User: The target is the molybdopterin synthase sulfur carrier subunit from Nitrososphaerota.

Target sequence: MNQIKFFGNICNHNDKNNFSVDLANLSINQMLEILNTEYNVEQSILDKNNILIAINNVEISVLNNHDTIINSGDEISIISISHGG

Starting nanobody, numbered sequentially along the chain: QVQLQESGGGLVQPGGSLRLSCAASGSTSSIYVMGWYRQVPGKERELVATISLRGSTYFADSARGRFTISRGNAKNTVYLQMNNLKPEDTAVYYCWSYERGPRSGNTWGQGTQVTVSS

All structures and effects on binding here are computed, not measured.

If Y98I goes into the binder, is the complex more or less stable?

Expert: Far less stable, by prediction. Tyr98 in the binder's CDR3 hydrogen-bonds to the backbone of target Asp22 and rests against target Leu26 and Ile34. With isoleucine, no reliable binding arrangement emerges, suggesting that hydrophobicity alone cannot replace a polar ring. The starting design stays.

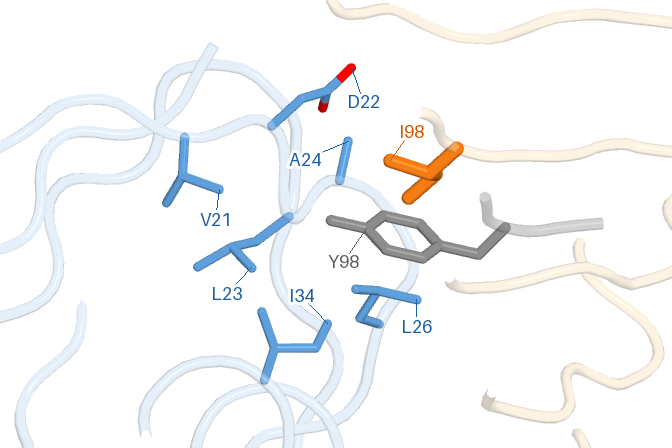
Y98I is shown near target Asp22, Leu26 and Ile34, with the old side chain gray, the new one orange and target residues blue. In every panel, a dashed line is a polar contact in that particular model; a bond that most other predictions lack is treated as absent in the text.

User: How does Y58T change the interaction with the target?

Expert: It is predicted to change little. Binder Tyr58, in CDR2, only grazes target Asp67. Threonine sits against that residue, and binder Val33 gains contact with target Gln30, but these additions bring no clear benefit, so Tyr58 stays.

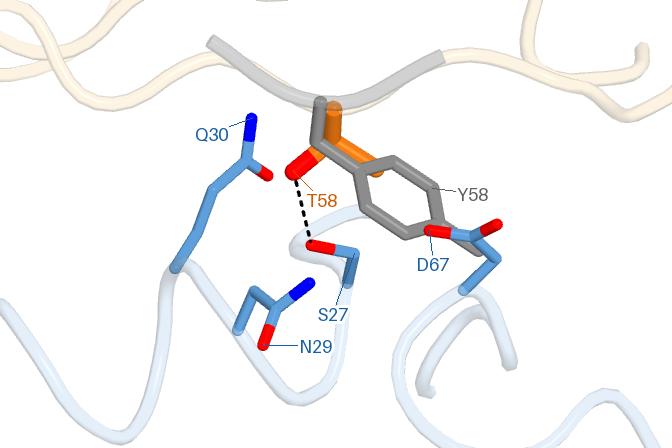
Y58T is shown with target Ser27, Gln30 and Asp67.

User: Tell me whether the Y58K, N106T variant gains or loses affinity.

Expert: It loses much of its predicted affinity and has no dependable pose. Binder Asn106 lies against target Asn25, hydrogen-bonding to it and to the backbone of target Ala24. Losing that amide may matter more than losing Tyr58's light contact, but the pair doesn't separate them.

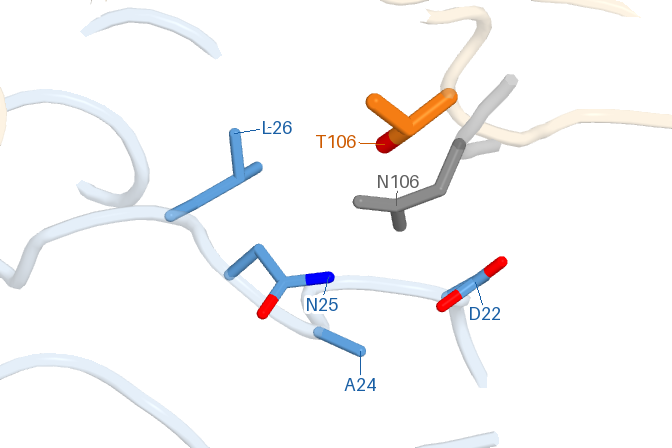
N106T is shown with target Ala24 and Asn25.

User: Does the Y32D, Y58D variant enhance binding?

Expert: No, modelled binding falls sharply, leaving no convincing complex. Tyr32, in the binder's CDR1, lies along the target helix at Gln30, Glu33 and Ile34 and hydrogen-bonds to Glu33. The two aspartates would sit near target Glu33 and Asp67, so either could be repelled.

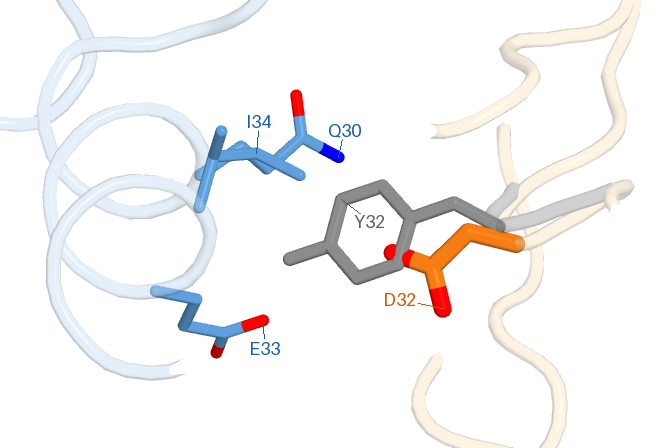
Y32D is shown with target Gln30, Glu33 and Ile34.

User: Is N106E alone going to bind the target worse?

Expert: Yes, far worse in the prediction, with no settled pose. Glutamate cannot donate a hydrogen bond as binder Asn106 can, which may matter while this design leans on target Ala24 and Asn25. The starting design remains the best so far.

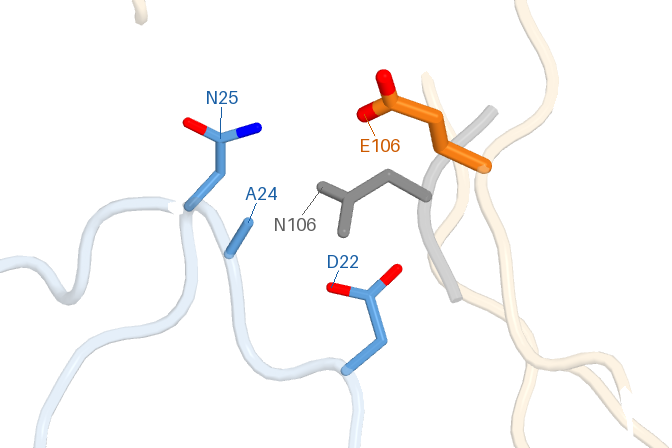
N106E is shown with target Asp22, Ala24 and Asn25.

User: With S56T, is the complex more or less stable?

Expert: More stable, as computed, making this the best design so far. Binder Ser56 has no consistent contact, whereas threonine nestles against target Asn29 and Gln30, hydrogen-bonds to Glu33 and uses its backbone to bond to Gln30. Its extra methyl group may help seat CDR2 on the helix while preserving the hydroxyl.

Elsewhere, binder Val33 meets target Leu26, and binder Ser52 and Arg54 engage target Glu33. In exchange, binder Trp96 leaves target Leu26, and binder Asn106 loses its bond to target Ala24.

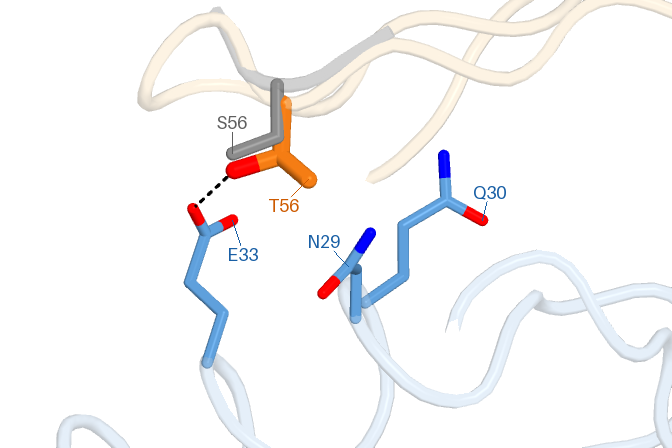
S56T is shown with target Asn29, Gln30 and Glu33.

User: With Thr56 carried forward, how does R54G change the interaction?

Expert: It is expected to weaken it. Binder Arg54 lies against target Glu33 and Thr37 and hydrogen-bonds to Asn36, while glycine holds no lasting contact. Some starting contacts with target Ala24, Asn25 and Leu26 return, but binder Thr56 loses part of its hold, suggesting that arginine helps position CDR2. Arg54 stays.

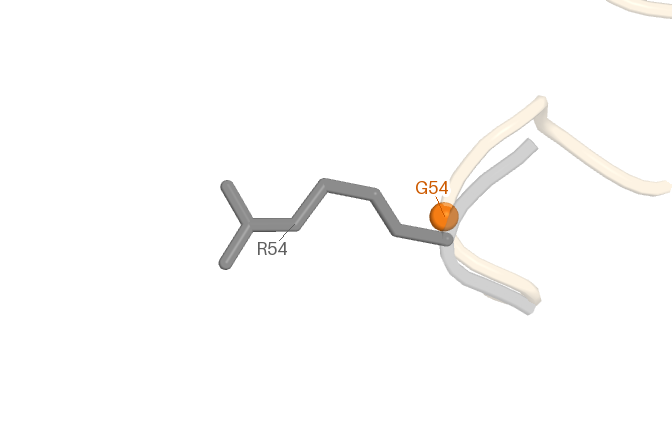
R54G is shown, with no target residue close enough to draw.

User: Does S52L gain or lose affinity?

Expert: It loses heavily in predicted affinity, and no clear pose survives. Binder Ser52 hydrogen-bonds to target Glu33. Leucine removes the hydroxyl and probably crowds a close polar contact.

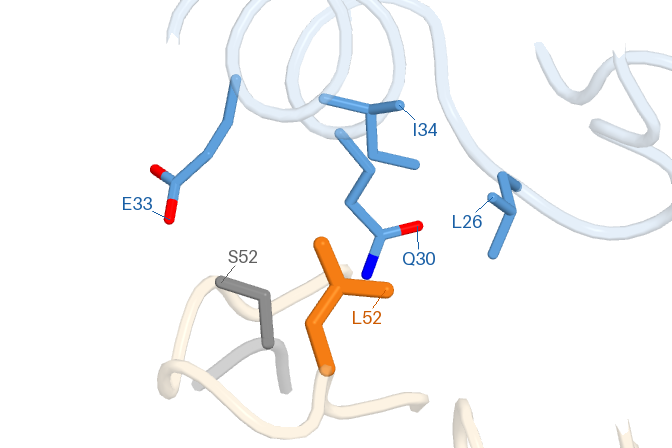
S52L is shown with target Gln30, Glu33 and Ile34.

User: Does T50R with T56I enhance binding?

Expert: No, computed binding drops steeply, with no trustworthy pose. Binder Thr50 hydrogen-bonds to target Gln30, and binder Thr56 to target Glu33. Both hydroxyls disappear, and arginine may be too long for the space, so either mutation could be responsible.

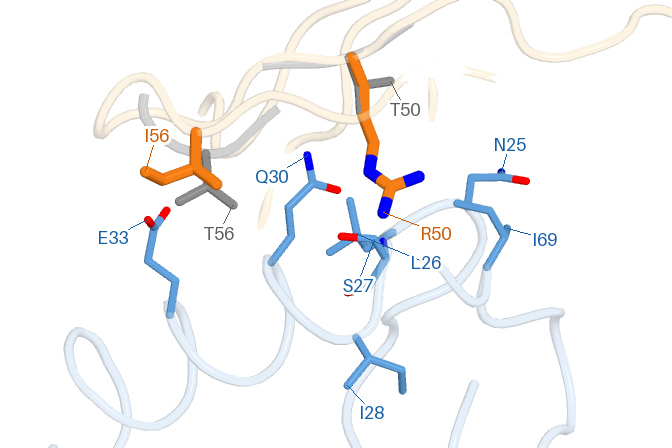
T50R and T56I are shown with target Leu26, Gln30 and Glu33.

User: Is the S104T, N106L variant going to bind worse?

Expert: Yes, it is predicted to bind much worse. Binder Ser104 only brushes target Asp22, and binder Asn106 still hydrogen-bonds to target Asn25. Leucine may suit that polar spot poorly, but such sparse contacts don't fully explain why the variant lacks a reliable pose.

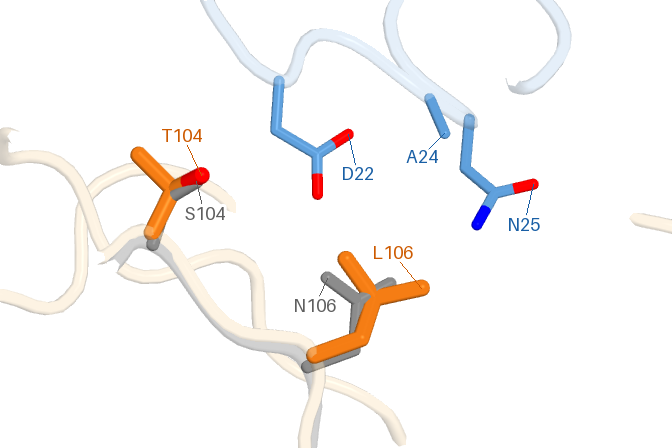
S104T and N106L are shown with target Asp22, Ala24 and Asn25.

User: If Y58D goes in, is the complex more or less stable?

Expert: Much less stable in the model, with no definite arrangement. In the Thr56 design, binder Tyr58 covers target Ser27, Asp67 and Ile69. Aspartate likely gives up that packing and sets one negative charge against another.

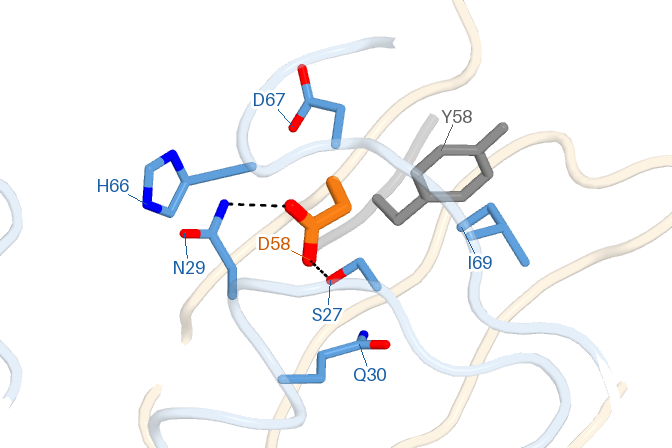
Y58D is shown with target Ser27, Asp67 and Ile69.

User: How do S52K and T56Y together change the interaction?

Expert: They are predicted to weaken it greatly, leaving the binder's placement uncertain. Binder Ser52 and Thr56 both hydrogen-bond to target Glu33. Although lysine offers a complementary charge, two larger side chains probably cannot fit so near the helix.

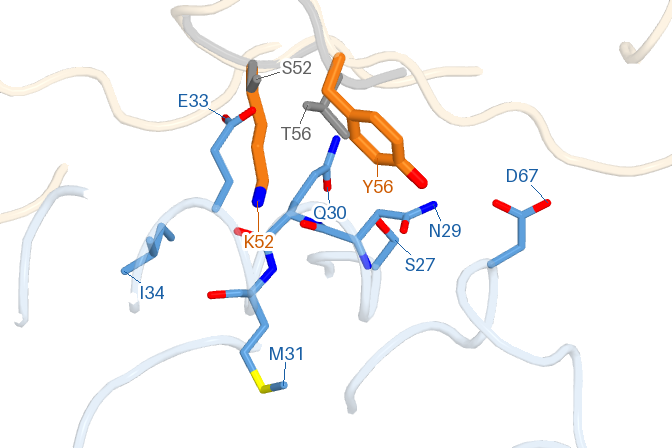
S52K and T56Y are shown with target Asn29, Gln30 and Glu33.

User: Tell me whether S52Y gains or loses affinity.

Expert: Predicted affinity falls a long way, and no credible pose appears. Tyrosine keeps a hydroxyl but carries it well beyond where binder Ser52 meets target Glu33. Together with S52L, this suggests that the position needs a small residue.

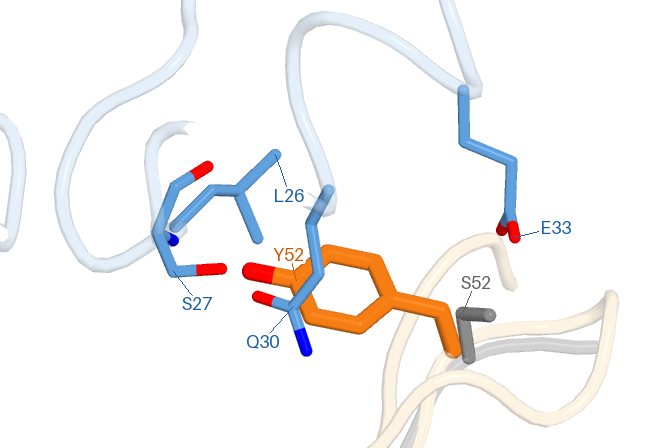
S52Y is shown with target Leu26, Gln30 and Glu33.

User: Does T50L enhance binding?

Expert: No, it greatly reduces modelled binding, with no well-defined complex. Leucine cannot make binder Thr50's hydrogen bond to target Gln30 and adds bulk, so this position also seems to favor a small polar side chain.

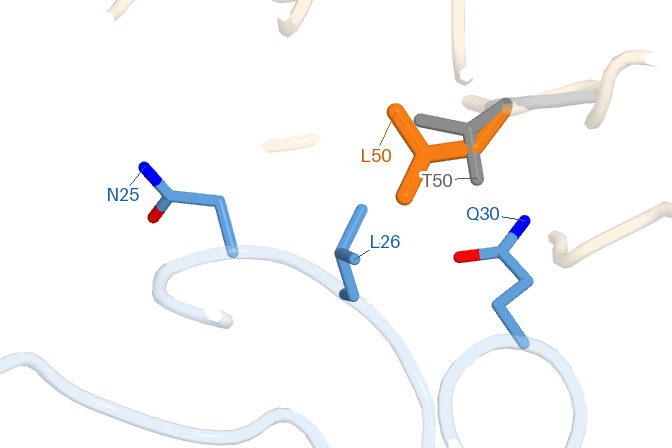
T50L is shown with target Asn25, Leu26 and Gln30.

User: Is the W96F, Y98T variant going to bind worse?

Expert: Yes, far worse by prediction, and its pose is unresolved. Binder Trp96 rests on target Asn25, while binder Tyr98 spans target Asp22, Leu26 and Ile34. Shrinking both plausibly leaves CDR3 too little contact surface, though their separate effects are unknown.

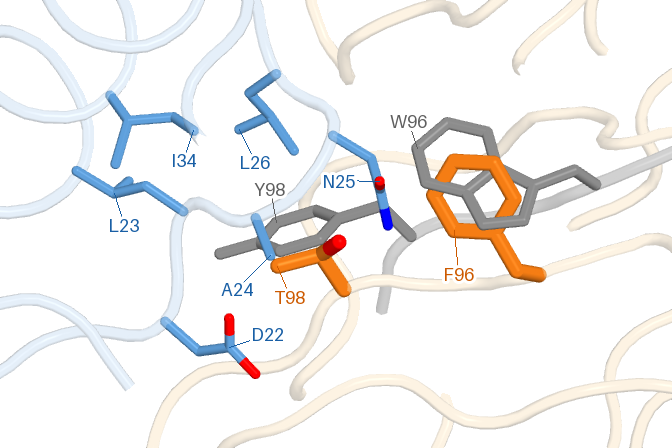
W96F and Y98T are shown with target Asp22, Asn25, Leu26 and Ile34.

User: If Y98H and N106E go in together, is the complex more or less stable?

Expert: It is computed to be more stable, so both join Thr56 in the best design so far. Binder His98 keeps the hydrogen bond to target Asp22's backbone and the packing against Asp22 and Leu26, while trading target Ile34 for Leu23. A polar ring seems to supply what isoleucine and threonine lack.

Binder Glu106 loses the hydrogen bond to target Asn25 and only skims it. Since N106E alone is very damaging in the starting design, its effect apparently depends on its surroundings. Neither mutation can take the credit alone.

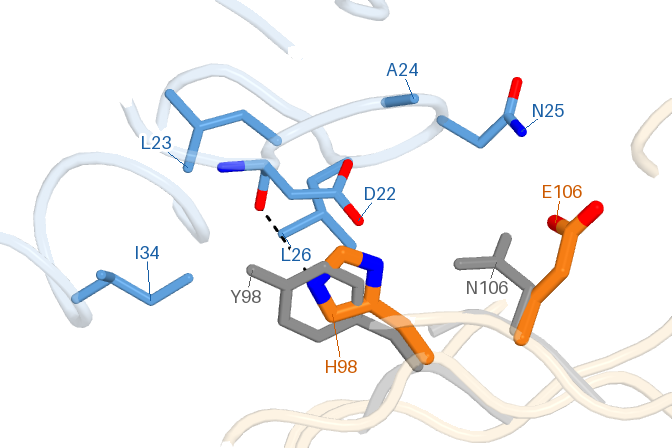
Y98H and N106E are shown with target Asp22, Leu23, Asn25 and Leu26.

User: How does adding Y58L and W96N change the interaction?

Expert: It is expected to weaken it severely, with no secure pose. The mutations remove binder Tyr58's ring from target Ser27, Asp67 and Ile69, and binder Trp96's from target Asn25. The smaller replacements probably cannot cover the same loop surfaces.

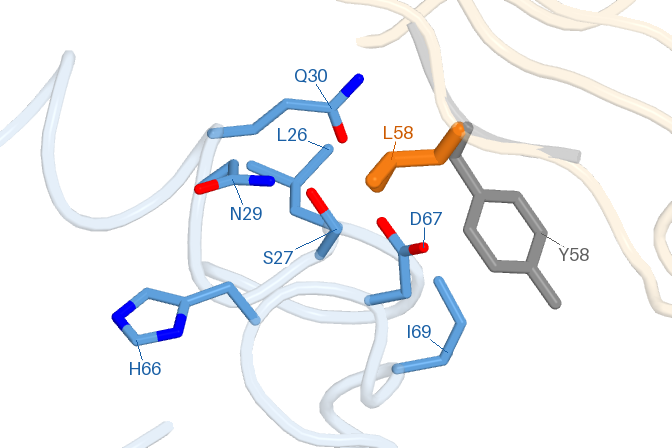
Y58L is shown with target Ser27, Asp67 and Ile69.

User: Does the R54G, T56S variant gain or lose affinity?

Expert: It loses a great deal, by prediction. Binder Gly54 makes a backbone hydrogen bond to target Glu33 but lacks arginine's packing against Glu33 and Thr37. Binder Ser56 keeps only its backbone bond to target Gln30, losing threonine's packing and its bond to Glu33. The earlier single mutations suggest that both contribute, and neither is kept.

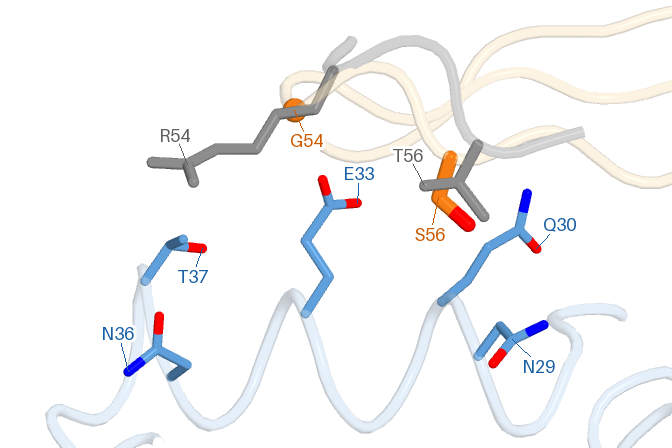
R54G and T56S are shown with target Gln30, Glu33 and Thr37.

User: Does R100L enhance binding?

Expert: Yes, it enhances predicted binding and is kept. Binder Arg100 forms a salt bridge with target Glu38, whereas leucine settles against target Ile34. Binder Tyr32 and Arg54 add contacts with target Glu33, and binder Trp96 regains target Leu26. Because water competes for charged groups, covering a hydrophobic patch may be worth more here than the salt bridge.

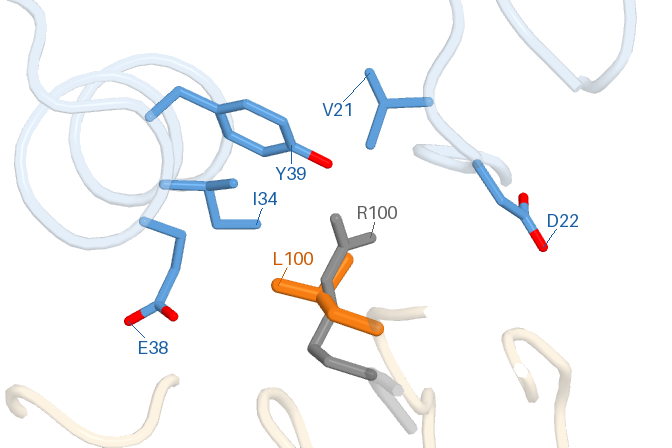
R100L is shown with target Ile34 and Glu38.

User: Which design is best overall?

Expert: The one carrying S56T, Y98H, R100L and N106E, which is predicted to bind far better than the start.

Its sequence is: QVQLQESGGGLVQPGGSLRLSCAASGSTSSIYVMGWYRQVPGKERELVATISLRGTTYFADSARGRFTISRGNAKNTVYLQMNNLKPEDTAVYYCWSHELGPRSGETWGQGTQVTVSS

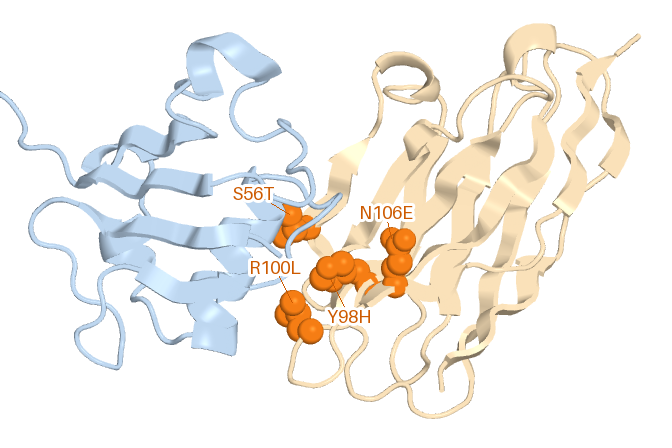
The whole final complex shows the target in pale blue, the binder in pale orange and the side chains that differ from the start as orange spheres.

User: What does this target want from a binder?

Expert: Against the target helix at Gln30 and Glu33, the predictions favor small hydroxyl-bearing residues at binder Thr50, Ser52 and Thr56, supported by Tyr32 and Arg54. They prefer hydrophobic leucine at binder position 100, beside target Ile34. On the target's loops they favor rings: binder Trp96 over Asn25 and Leu26, a hydrogen-bonding ring such as binder His98 at Asp22, and, once Thr56 is present, binder Tyr58 across Ser27, Asp67 and Ile69.

In the binder, they disfavor bulk at positions 50 and 52, glycine at 54, aspartate at 58 and loss of the ring at 98. Position 106 calls for caution, as glutamate appears in an improved design only alongside Thr56 and His98.